Side-chain requirements of an antibody Fv designed against SdhE

The target was SdhE from Pseudomonadota, an assembly factor that promotes attachment of FAD to succinate dehydrogenase. The site comprised two largely helical stretches, one containing a short loop, together with the N-terminus. No binding was measured, and all structures and outcomes described here were computed.

Target sequence: MTEQLNRLRWRCRRGMLELDAWLEGFLDTAFGHLDPVEQAAFGRLVEQEDMDLYAWLTGQASPPAEFQAVIEKIRKVTSR

Starting Fv: VH: QVQLQQSGADLVRPGASVKLSCTASGFTITSVYMHWVKQRPEQGLEWIGRIFPADGDTKYAPKFQDKATLTADTSSNTAYLQLSSLTSEDTAVYYCGRIRYHSSWGQGTTLTVSS VL: DIVMTQSQKLMSTSVGDRVSITCKASQIVNNWLAWYQQKPGQSPKPLIYLASNRQTGVPDRFTGSGSGTDFTLTINNVQSDDLADYFCLQAYQSPLTFGAGTKLELK

Folding the sequences together gives this model.
């Protein structure tokens, strides 16, 4: 696992069960296959606040445009 | 064990359309980009495009924008490449695969376009 | 489009040698560079991803190096089974583009 992946995994662990499952699950399955722009967007996404991430992933709020594509992929890859 | 099984060789006439298939086993295509690549001896390897089957997100090389259509059926774990308005320039071997992390490629499909 | 140049089209070597195959990108691709091996009648076999990471099952005599625009695939202790075409792929920017390949053959 690269240094980039280790750093991202650390950032994905937020201490919220659902959020951790979504973010780490996506990191372990789809992240490595994404384009560079999408990987960079995910990197910026995990810097956002937990409540914003939760609202976007549950569909309670619309994510900013820069995150819309990656949020959709996280939801579709880890759908419940 | 990971495998990508592509459809068999095809011989078609100019002007026709063809739909090539790529069925994955050992992994689920929903969470990866499935890529398609064309290979000709004199032109080498050319990237056609890719699809993210989970959300249907596609991207094509400009050269193939009006030639190729990428689709996927997640229930059958199969990706498809449709080529339209075939010409002799479309005679090639076509590969499907994953690129980057856990890279794997199918065995290739030989397409021959002949009048 | 990013042009990937492999300046050596053909390289002659002997079993046991150390060989370096180069690939140069026309623009910075950071470390989004992969190496593939292809033998006649076969599909490409992945060797290296992200410039320097070996794919599973690839012997450690294959090493990738470089970043930015200049990349090298090094094969230590060449085996007869290593005689093939080798090509690079940049996956930094669409359209993804391949080098034209370097054929490795015995002297």
């Amino acid at each position: 696992m690269t240094e980039q992946l280790n750093r991202l995994r650390w950032r994905c662990r937020r201490g919220m069960l659902e959020l951790d499952a979504w973010l780490e699950g996506f990191l372990d399955t789809a992240f490595g296959h994404l384009d560079p722009v999408e990987q960079a967007a995910f990197g910026r996404l995990v810097e956002q606040e937990d409540m914003d991430l939760y609202a976007w992933l549950t569909g309670q709020a619309s994510p900013p445009a820069e995150f819309q594509a990656v949020i959709e992929k996280i939801r579709k890859v880890t759908s419940r | 064990q990971v495998q990508l099984q592509q459809s068999g060789a095809d011989l078609v006439r100019p002007g026709a359309s063809v739909k090539l298939s790529c069925t994955a086993s050992g992994f689920t295509i929903t969470s990866v980009y499935m890529h398609w690549v064309k290979q000709r001896p004199e032109q080498g390897l050319e990237w056609i495009g890719r699809i993210f089957p989970a959300d249907g997100d596609t991207k094509y090389a400009p050269k193939f924008q009006d030639k190729a259509t990428l689709t996927a059926d997640t229930s059958s774990n199969t990706a498809y490449l449709q080529l339209s308005s075939l010409t002799s320039e479309d005679t090639a071997v076509y590969y499907c695969g994953r690129i980057r992390y856990h890279s794997s490629w199918g065995q290739g499909t030989t397409l021959t376009v002949s009048s | 489009d990013i042009v990937m140049t492999q300046s050596q089209k053909l390289m002659s070597t002997s079993v046991g040698d150390r060989v370096s195959i180069t690939c140069k990108a026309s623009q910075i691709v950071n470390n989004w560079l992969a190496w593939y091996q292809q033998k006649p009648g076969q599909s490409p076999k992945p060797l290296i991803y992200l410039a320097s990471n070996r794919q599973t099952g690839v012997p450690d005599r294959f090493t990738g190096s470089g970043s930015g625009t200049d990349f090298t695939l090094t094969i230590n202790n060449v085996q007869s089974d290593d005689l093939a075409d080798y090509f690079c792929l940049q996956a930094y920017q669409s359209p993804l583009t391949f080098g034209a390949g370097t054929k490795l053959e015995l002297k």

Residues are numbered sequentially along each chain. In the starting model, the heavy chain met the target's H33, L34, D35 and E38 around the loop, and A30, K73, K76 and V77 on the helices, while the light chain covered target P36 and Q39. Each step applied one or more replacements to the best design so far, called the template.

Given heavy-chain R100->Y in the first step, the model expected greatly diminished binding. This CDR-H3 arginine had hydrogen-bonded to the backbone of target L34, whereas the variant could not be docked with confidence. A rigid aromatic ring may have been a poor substitute for the flexible arginine beside the loop.

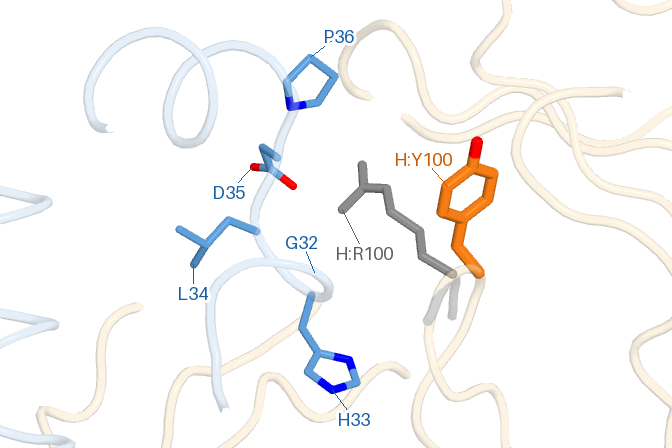
Heavy-chain R100->Y laid onto the template's pose near target L34 and D35, with the old side chain gray, the new one orange and target residues blue. These views use one predicted model apiece and draw its polar contacts as dashes; some don't hold up in repeat predictions, and the text doesn't count them.

Incorporating heavy-chain D55->H was predicted to reduce affinity sharply. The CDR-H2 aspartate had lain against target K73 and formed a salt bridge with it. Histidine carries no negative charge, which plausibly explains why no reliable complex emerged.

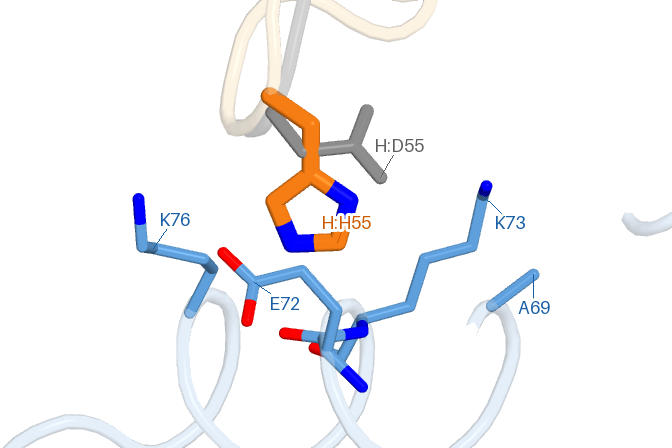
Heavy-chain D55->H laid onto the template's pose near target E72, K73 and K76.

With light-chain Y92->Q, predicted affinity hardly departed from that of the template. The CDR-L3 tyrosine had rested on target P36, which glutamine only grazed, and heavy-chain F52 lost contact with target A30. Aromatic rings pair well with proline, but this pairing seemed to contribute little. The tyrosine was kept.

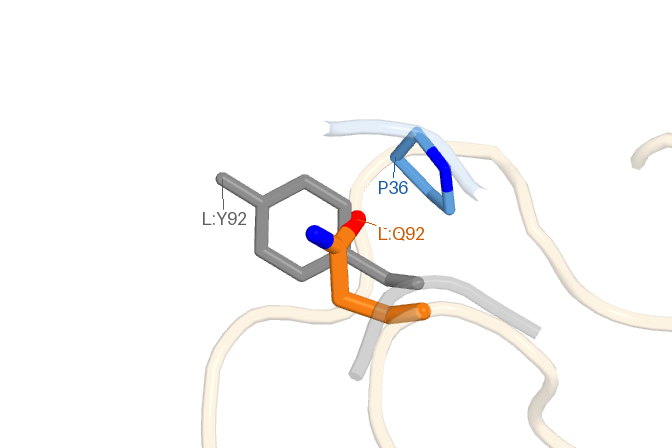
Light-chain Y92->Q beside target P36.

Given heavy-chain S31->I, binding was expected to improve. In CDR-H1, serine had touched target V77, while isoleucine lay against T29 and A30, whose methyl groups probably suited its nonpolar surface. Heavy-chain Y101 also gained contact with target M1, although heavy-chain F52 left A30. This variant became the template, and in its model heavy-chain R100 formed a salt bridge with target D35.

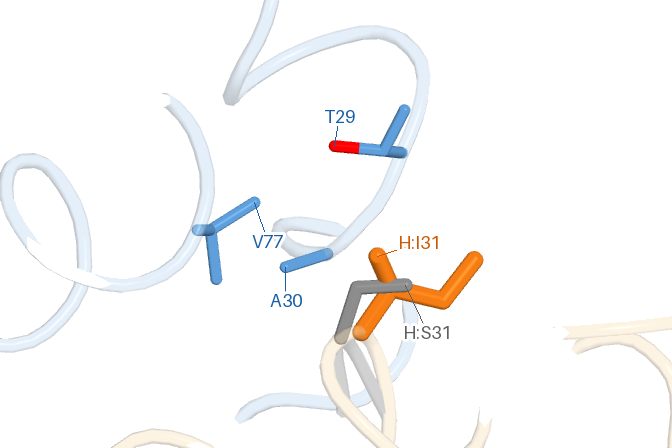
Heavy-chain S31->I with target T29, A30 and V77.

The next step, heavy-chain I31->Q/D57->E/R100->L, brought a steep decline in predicted affinity and left no dependable pose. It put a polar group against target T29 and A30, lengthened an acid that paired with target K73 but also lay near the like-charged E38, and removed the salt bridge to D35. Their separate effects could not be resolved here.

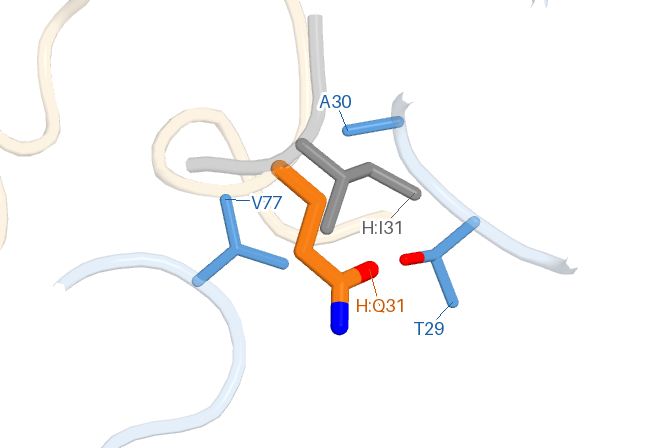
Heavy-chain I31->Q laid onto the template's pose near target T29, A30 and V77.

Heavy-chain Y101->W combined with light-chain L50->F/A91->L gave lower predicted affinity than the template. The CDR-H3 tyrosine had contacted target M1 and G32, with its backbone hydrogen-bonded to target H33. Tryptophan instead touched target L5 and G32 and bonded to the G32 backbone. Light-chain position 50 lost its contact with M1, position 91 still only brushed P36, and heavy-chain R100 traded its salt bridge for packing against target H33. The added bulk may have disturbed the fit, though no single replacement could be blamed.

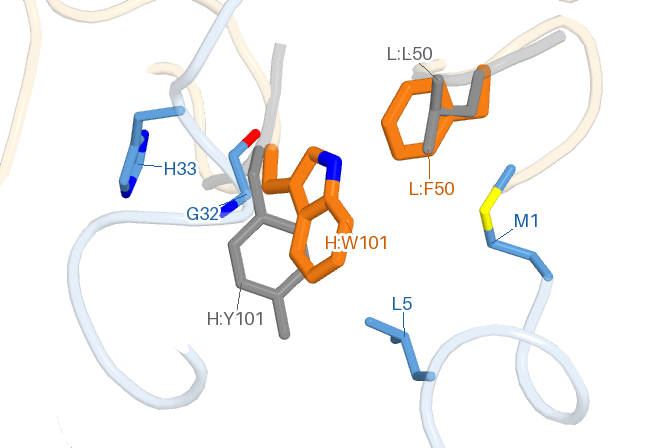
Heavy-chain Y101->W and light-chain L50->F with target M1, L5, G32 and H33.

Given heavy-chain F52->P/Y101->P and light-chain Y92->M, the model expected much weaker binding and settled on no clear arrangement. Three aromatic rings were lost at once: from target K73 and V77, from M1 and G32, and from P36. Proline also restricts the backbone and lacks an amide hydrogen, so either heavy-chain loop could have been distorted.

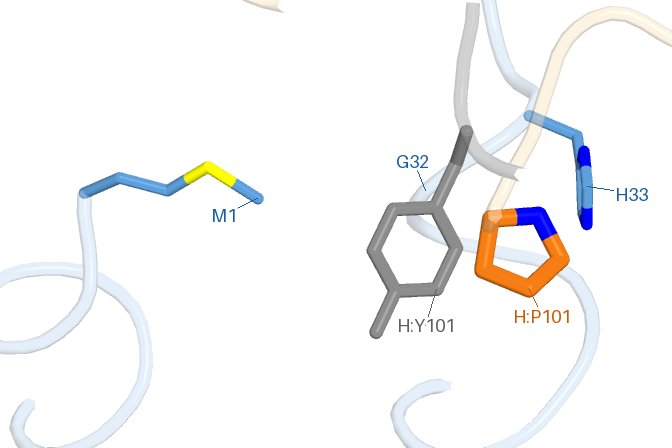
Heavy-chain Y101->P laid onto the template's pose near target M1, G32 and H33.

Incorporating heavy-chain I31->Y was predicted to cut affinity severely. Isoleucine had fitted against target T29 and A30, but no trustworthy pose was found with tyrosine. Since isoleucine had also outperformed serine, the position appeared to favor moderate nonpolar bulk.

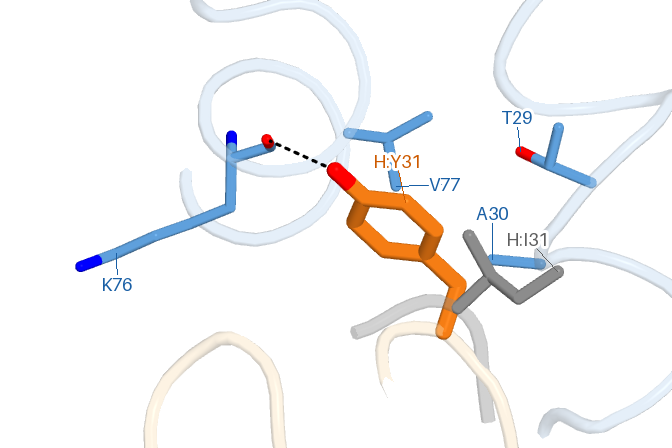
Heavy-chain I31->Y with target T29, A30, K76 and V77.

For heavy-chain R100->L alone, predicted affinity fell far below that of the template. Leucine could not reproduce the arginine's salt bridge to target D35, and the complex became uncertain. In this background the arginine seemed to help position the Fv, and its replacement could by itself have accounted for the earlier decline with heavy-chain I31->Q/D57->E/R100->L.

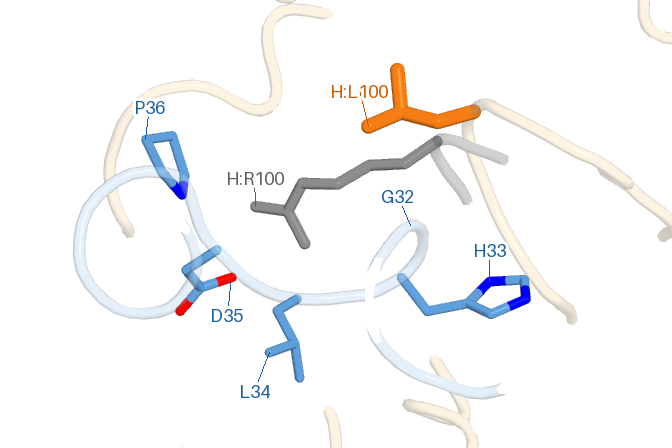
Heavy-chain R100->L laid onto the template's pose near target L34, D35 and P36.

Given heavy-chain F52->I with light-chain Y49->R/N53->M, binding was expected to be greatly diminished, and no convincing pose remained. The phenylalanine had packed against target K73 and V77, while neither light-chain residue had made a stable contact. Loss of the flat ring was a plausible cause, but indirect effects from the light chain could not be excluded.

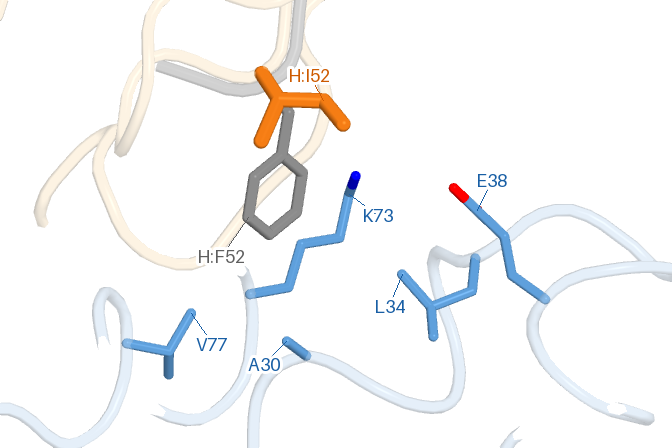
Heavy-chain F52->I laid onto the template's pose near target A30, K73 and V77.

Incorporating heavy-chain I99->H caused a large predicted loss of affinity, again without a well-defined complex. The isoleucine had made no persistent contact with the target, so the contacts offered no explanation. It may have supported the shape of CDR-H3.

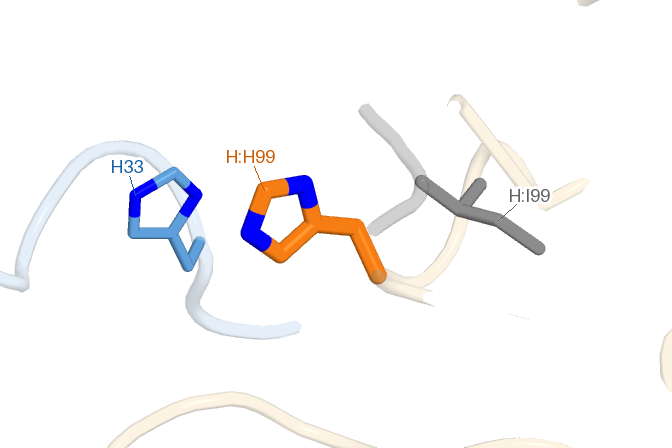
Heavy-chain I99->H near target H33.

Predicted affinity with heavy-chain R100->K showed a marked decline from the template. Arginine had packed against target D35 and paired with its charge, yet lysine, though also positive, yielded no reliable pose. In this template, the reach or hydrogen-bonding geometry of arginine apparently mattered beyond its charge.

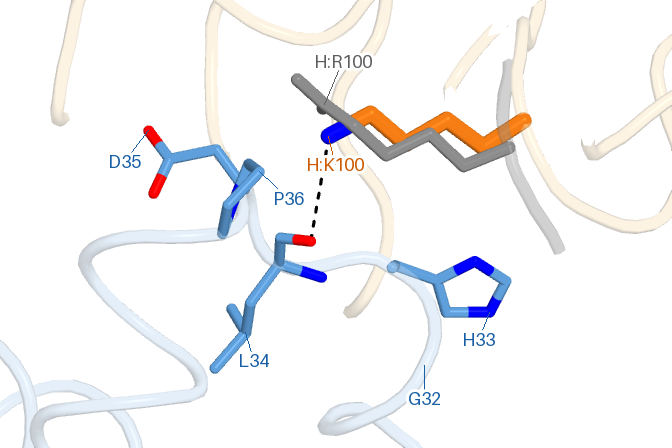
Heavy-chain R100->K with target L34, D35 and P36.

Given heavy-chain M34->I/R100->L and light-chain L96->F, the model expected greatly improved binding, and the variant became the template. None of the new side chains touched the target consistently, and the salt bridge from position 100 was gone. However, heavy-chain R50 and light-chain W32 both gained packing against target D35. As R100->L had been unfavorable alone, one or both accompanying replacements presumably reshaped the Fv so that the arginine was no longer needed. The contacts only partly explained so large a gain.

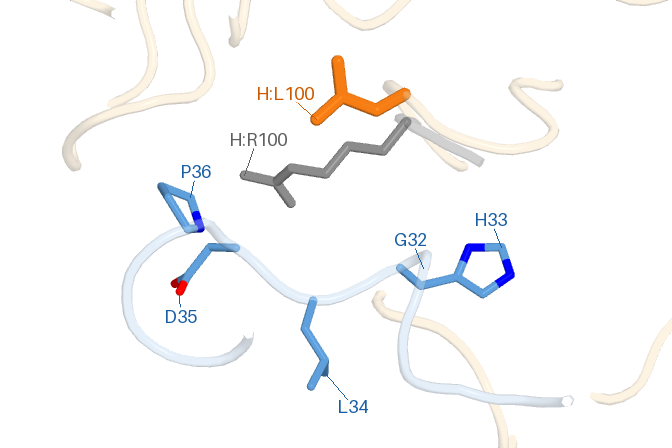
Heavy-chain R100->L with target H33, L34 and D35.

Incorporating heavy-chain V32->T was predicted to boost affinity further. The CDR-H1 valine had packed against target H33, and threonine kept that contact while adding a hydrogen bond to the same residue. The two side chains are nearly identical in shape, so the hydroxyl was the likely source of the gain. This replacement was carried forward.

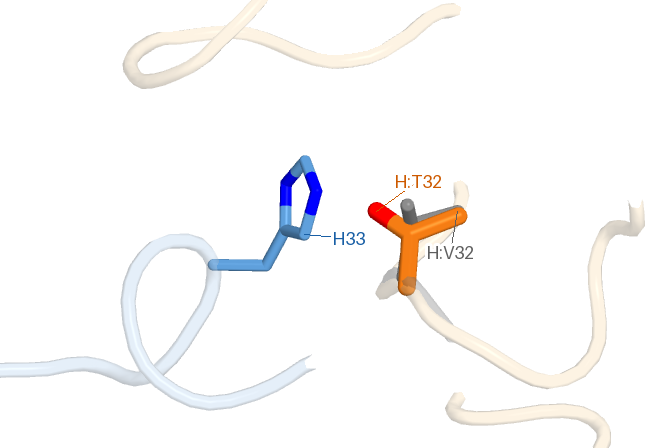
Heavy-chain V32->T beside target H33.

With heavy-chain Y33->L, predicted affinity declined from that of the template. Tyrosine had contacted target L34, E38 and K73 and hydrogen-bonded to E38, whereas leucine reached only target H33 and L34. Elsewhere in the heavy chain, F52 gained contact with target L34, K59 formed a salt bridge with D35, and D55 lost contact with K76. The new interactions apparently did not make up for the tyrosine's reach and hydroxyl.

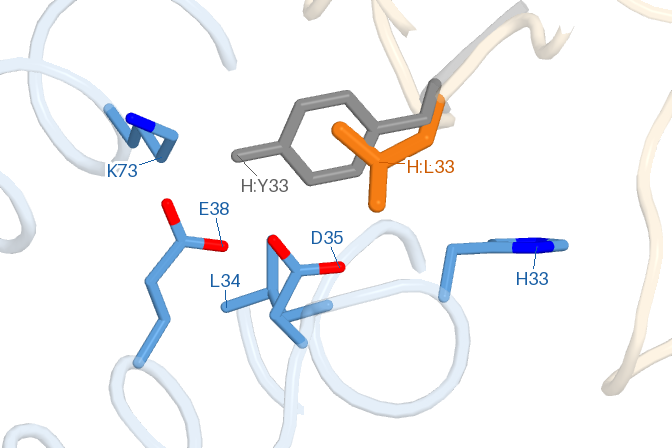
Heavy-chain Y33->L with target H33, L34, E38 and K73.

Given heavy-chain F52->P on its own, binding was expected to weaken drastically, and the variant could not be placed with confidence. In this template the ring spanned target A30, K73 and V77, linking both helical stretches. Proline could not be expected to cover that surface and may also have bent CDR-H2. Every variant lacking this phenylalanine had thus fared poorly.

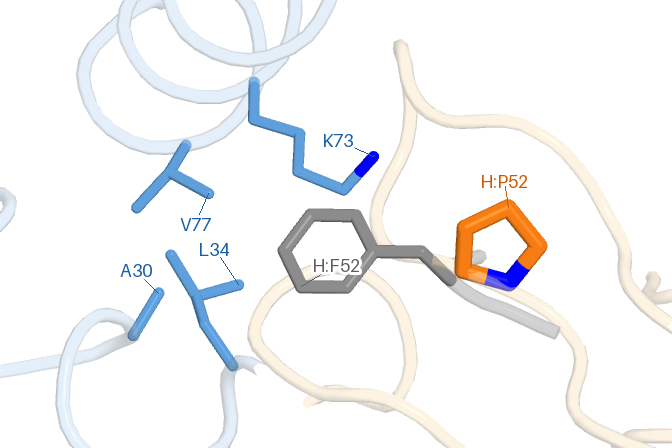
Heavy-chain F52->P laid onto the template's pose near target A30, K73 and V77.

Restoring leucine by light-chain F96->L was predicted to leave affinity essentially unaltered. The CDR-L3 phenylalanine had only skimmed target D35, and leucine made no lasting contact. The template was retained. This suggested that the earlier large gain depended on heavy-chain M34->I, perhaps jointly with R100->L, although M34->I was never tested alone.

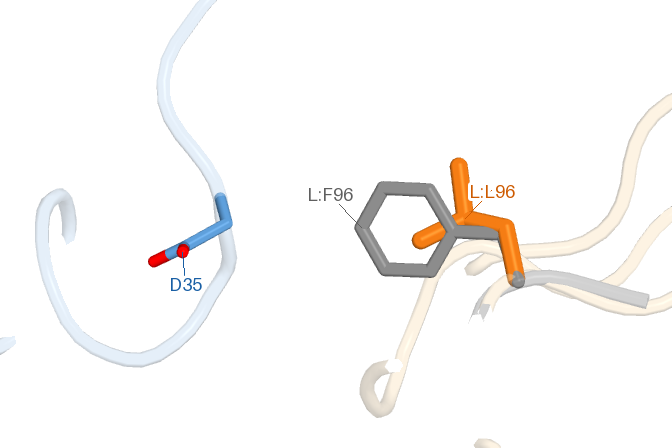
Light-chain F96->L near target D35.

The best design overall therefore carried heavy-chain S31->I/V32->T/M34->I/R100->L and light-chain L96->F. Its interface was modelled with confidence, and its predicted binding was far better than that of the starting Fv.

Final Fv: VH: QVQLQQSGADLVRPGASVKLSCTASGFTITITYIHWVKQRPEQGLEWIGRIFPADGDTKYAPKFQDKATLTADTSSNTAYLQLSSLTSEDTAVYYCGRILYHSSWGQGTTLTVSS VL: DIVMTQSQKLMSTSVGDRVSITCKASQIVNNWLAWYQQKPGQSPKPLIYLASNRQTGVPDRFTGSGSGTDFTLTINNVQSDDLADYFCLQAYQSPFTFGAGTKLELK

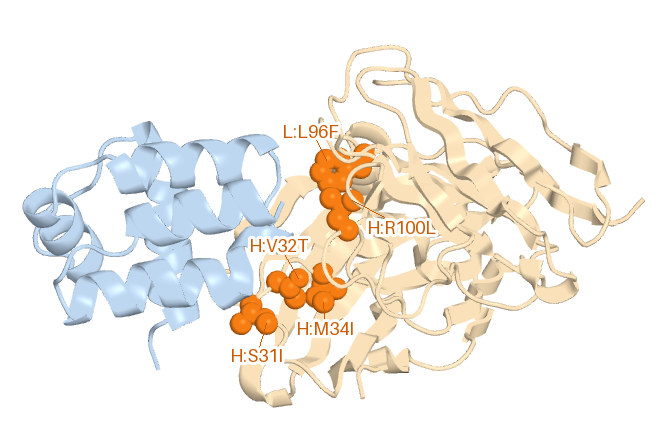
The final complex, with the target pale blue, the Fv pale orange and the side chains that differ from the start shown as orange spheres.

Taken together, the predictions favored an interface carried mainly by CDR-H1 and CDR-H2. They called for a moderately sized nonpolar residue at heavy-chain position 31 against target T29, threonine at 32 to hydrogen-bond with target H33, tyrosine at 33 to reach target E38, phenylalanine at 52 across target A30, K73 and V77, and aspartate at 55 to pair with K73. The final model also had heavy-chain R50 paired with target D35 and E38, heavy-chain D57 with K73, heavy-chain Y101 against G32 and H33, and light-chain W32 over D35, P36 and Q39, although none of these was varied alone. Light-chain positions 92 and 96 tolerated the alternatives tried.

The predictions disfavored tyrosine at heavy-chain position 31, leucine at 33, proline at 52, and histidine at 55 or 99. With methionine at heavy-chain position 34, every substitute tried for R100 was unfavorable, whereas the best-predicted designs combined isoleucine at 34 with leucine at 100, so these two positions were best considered together.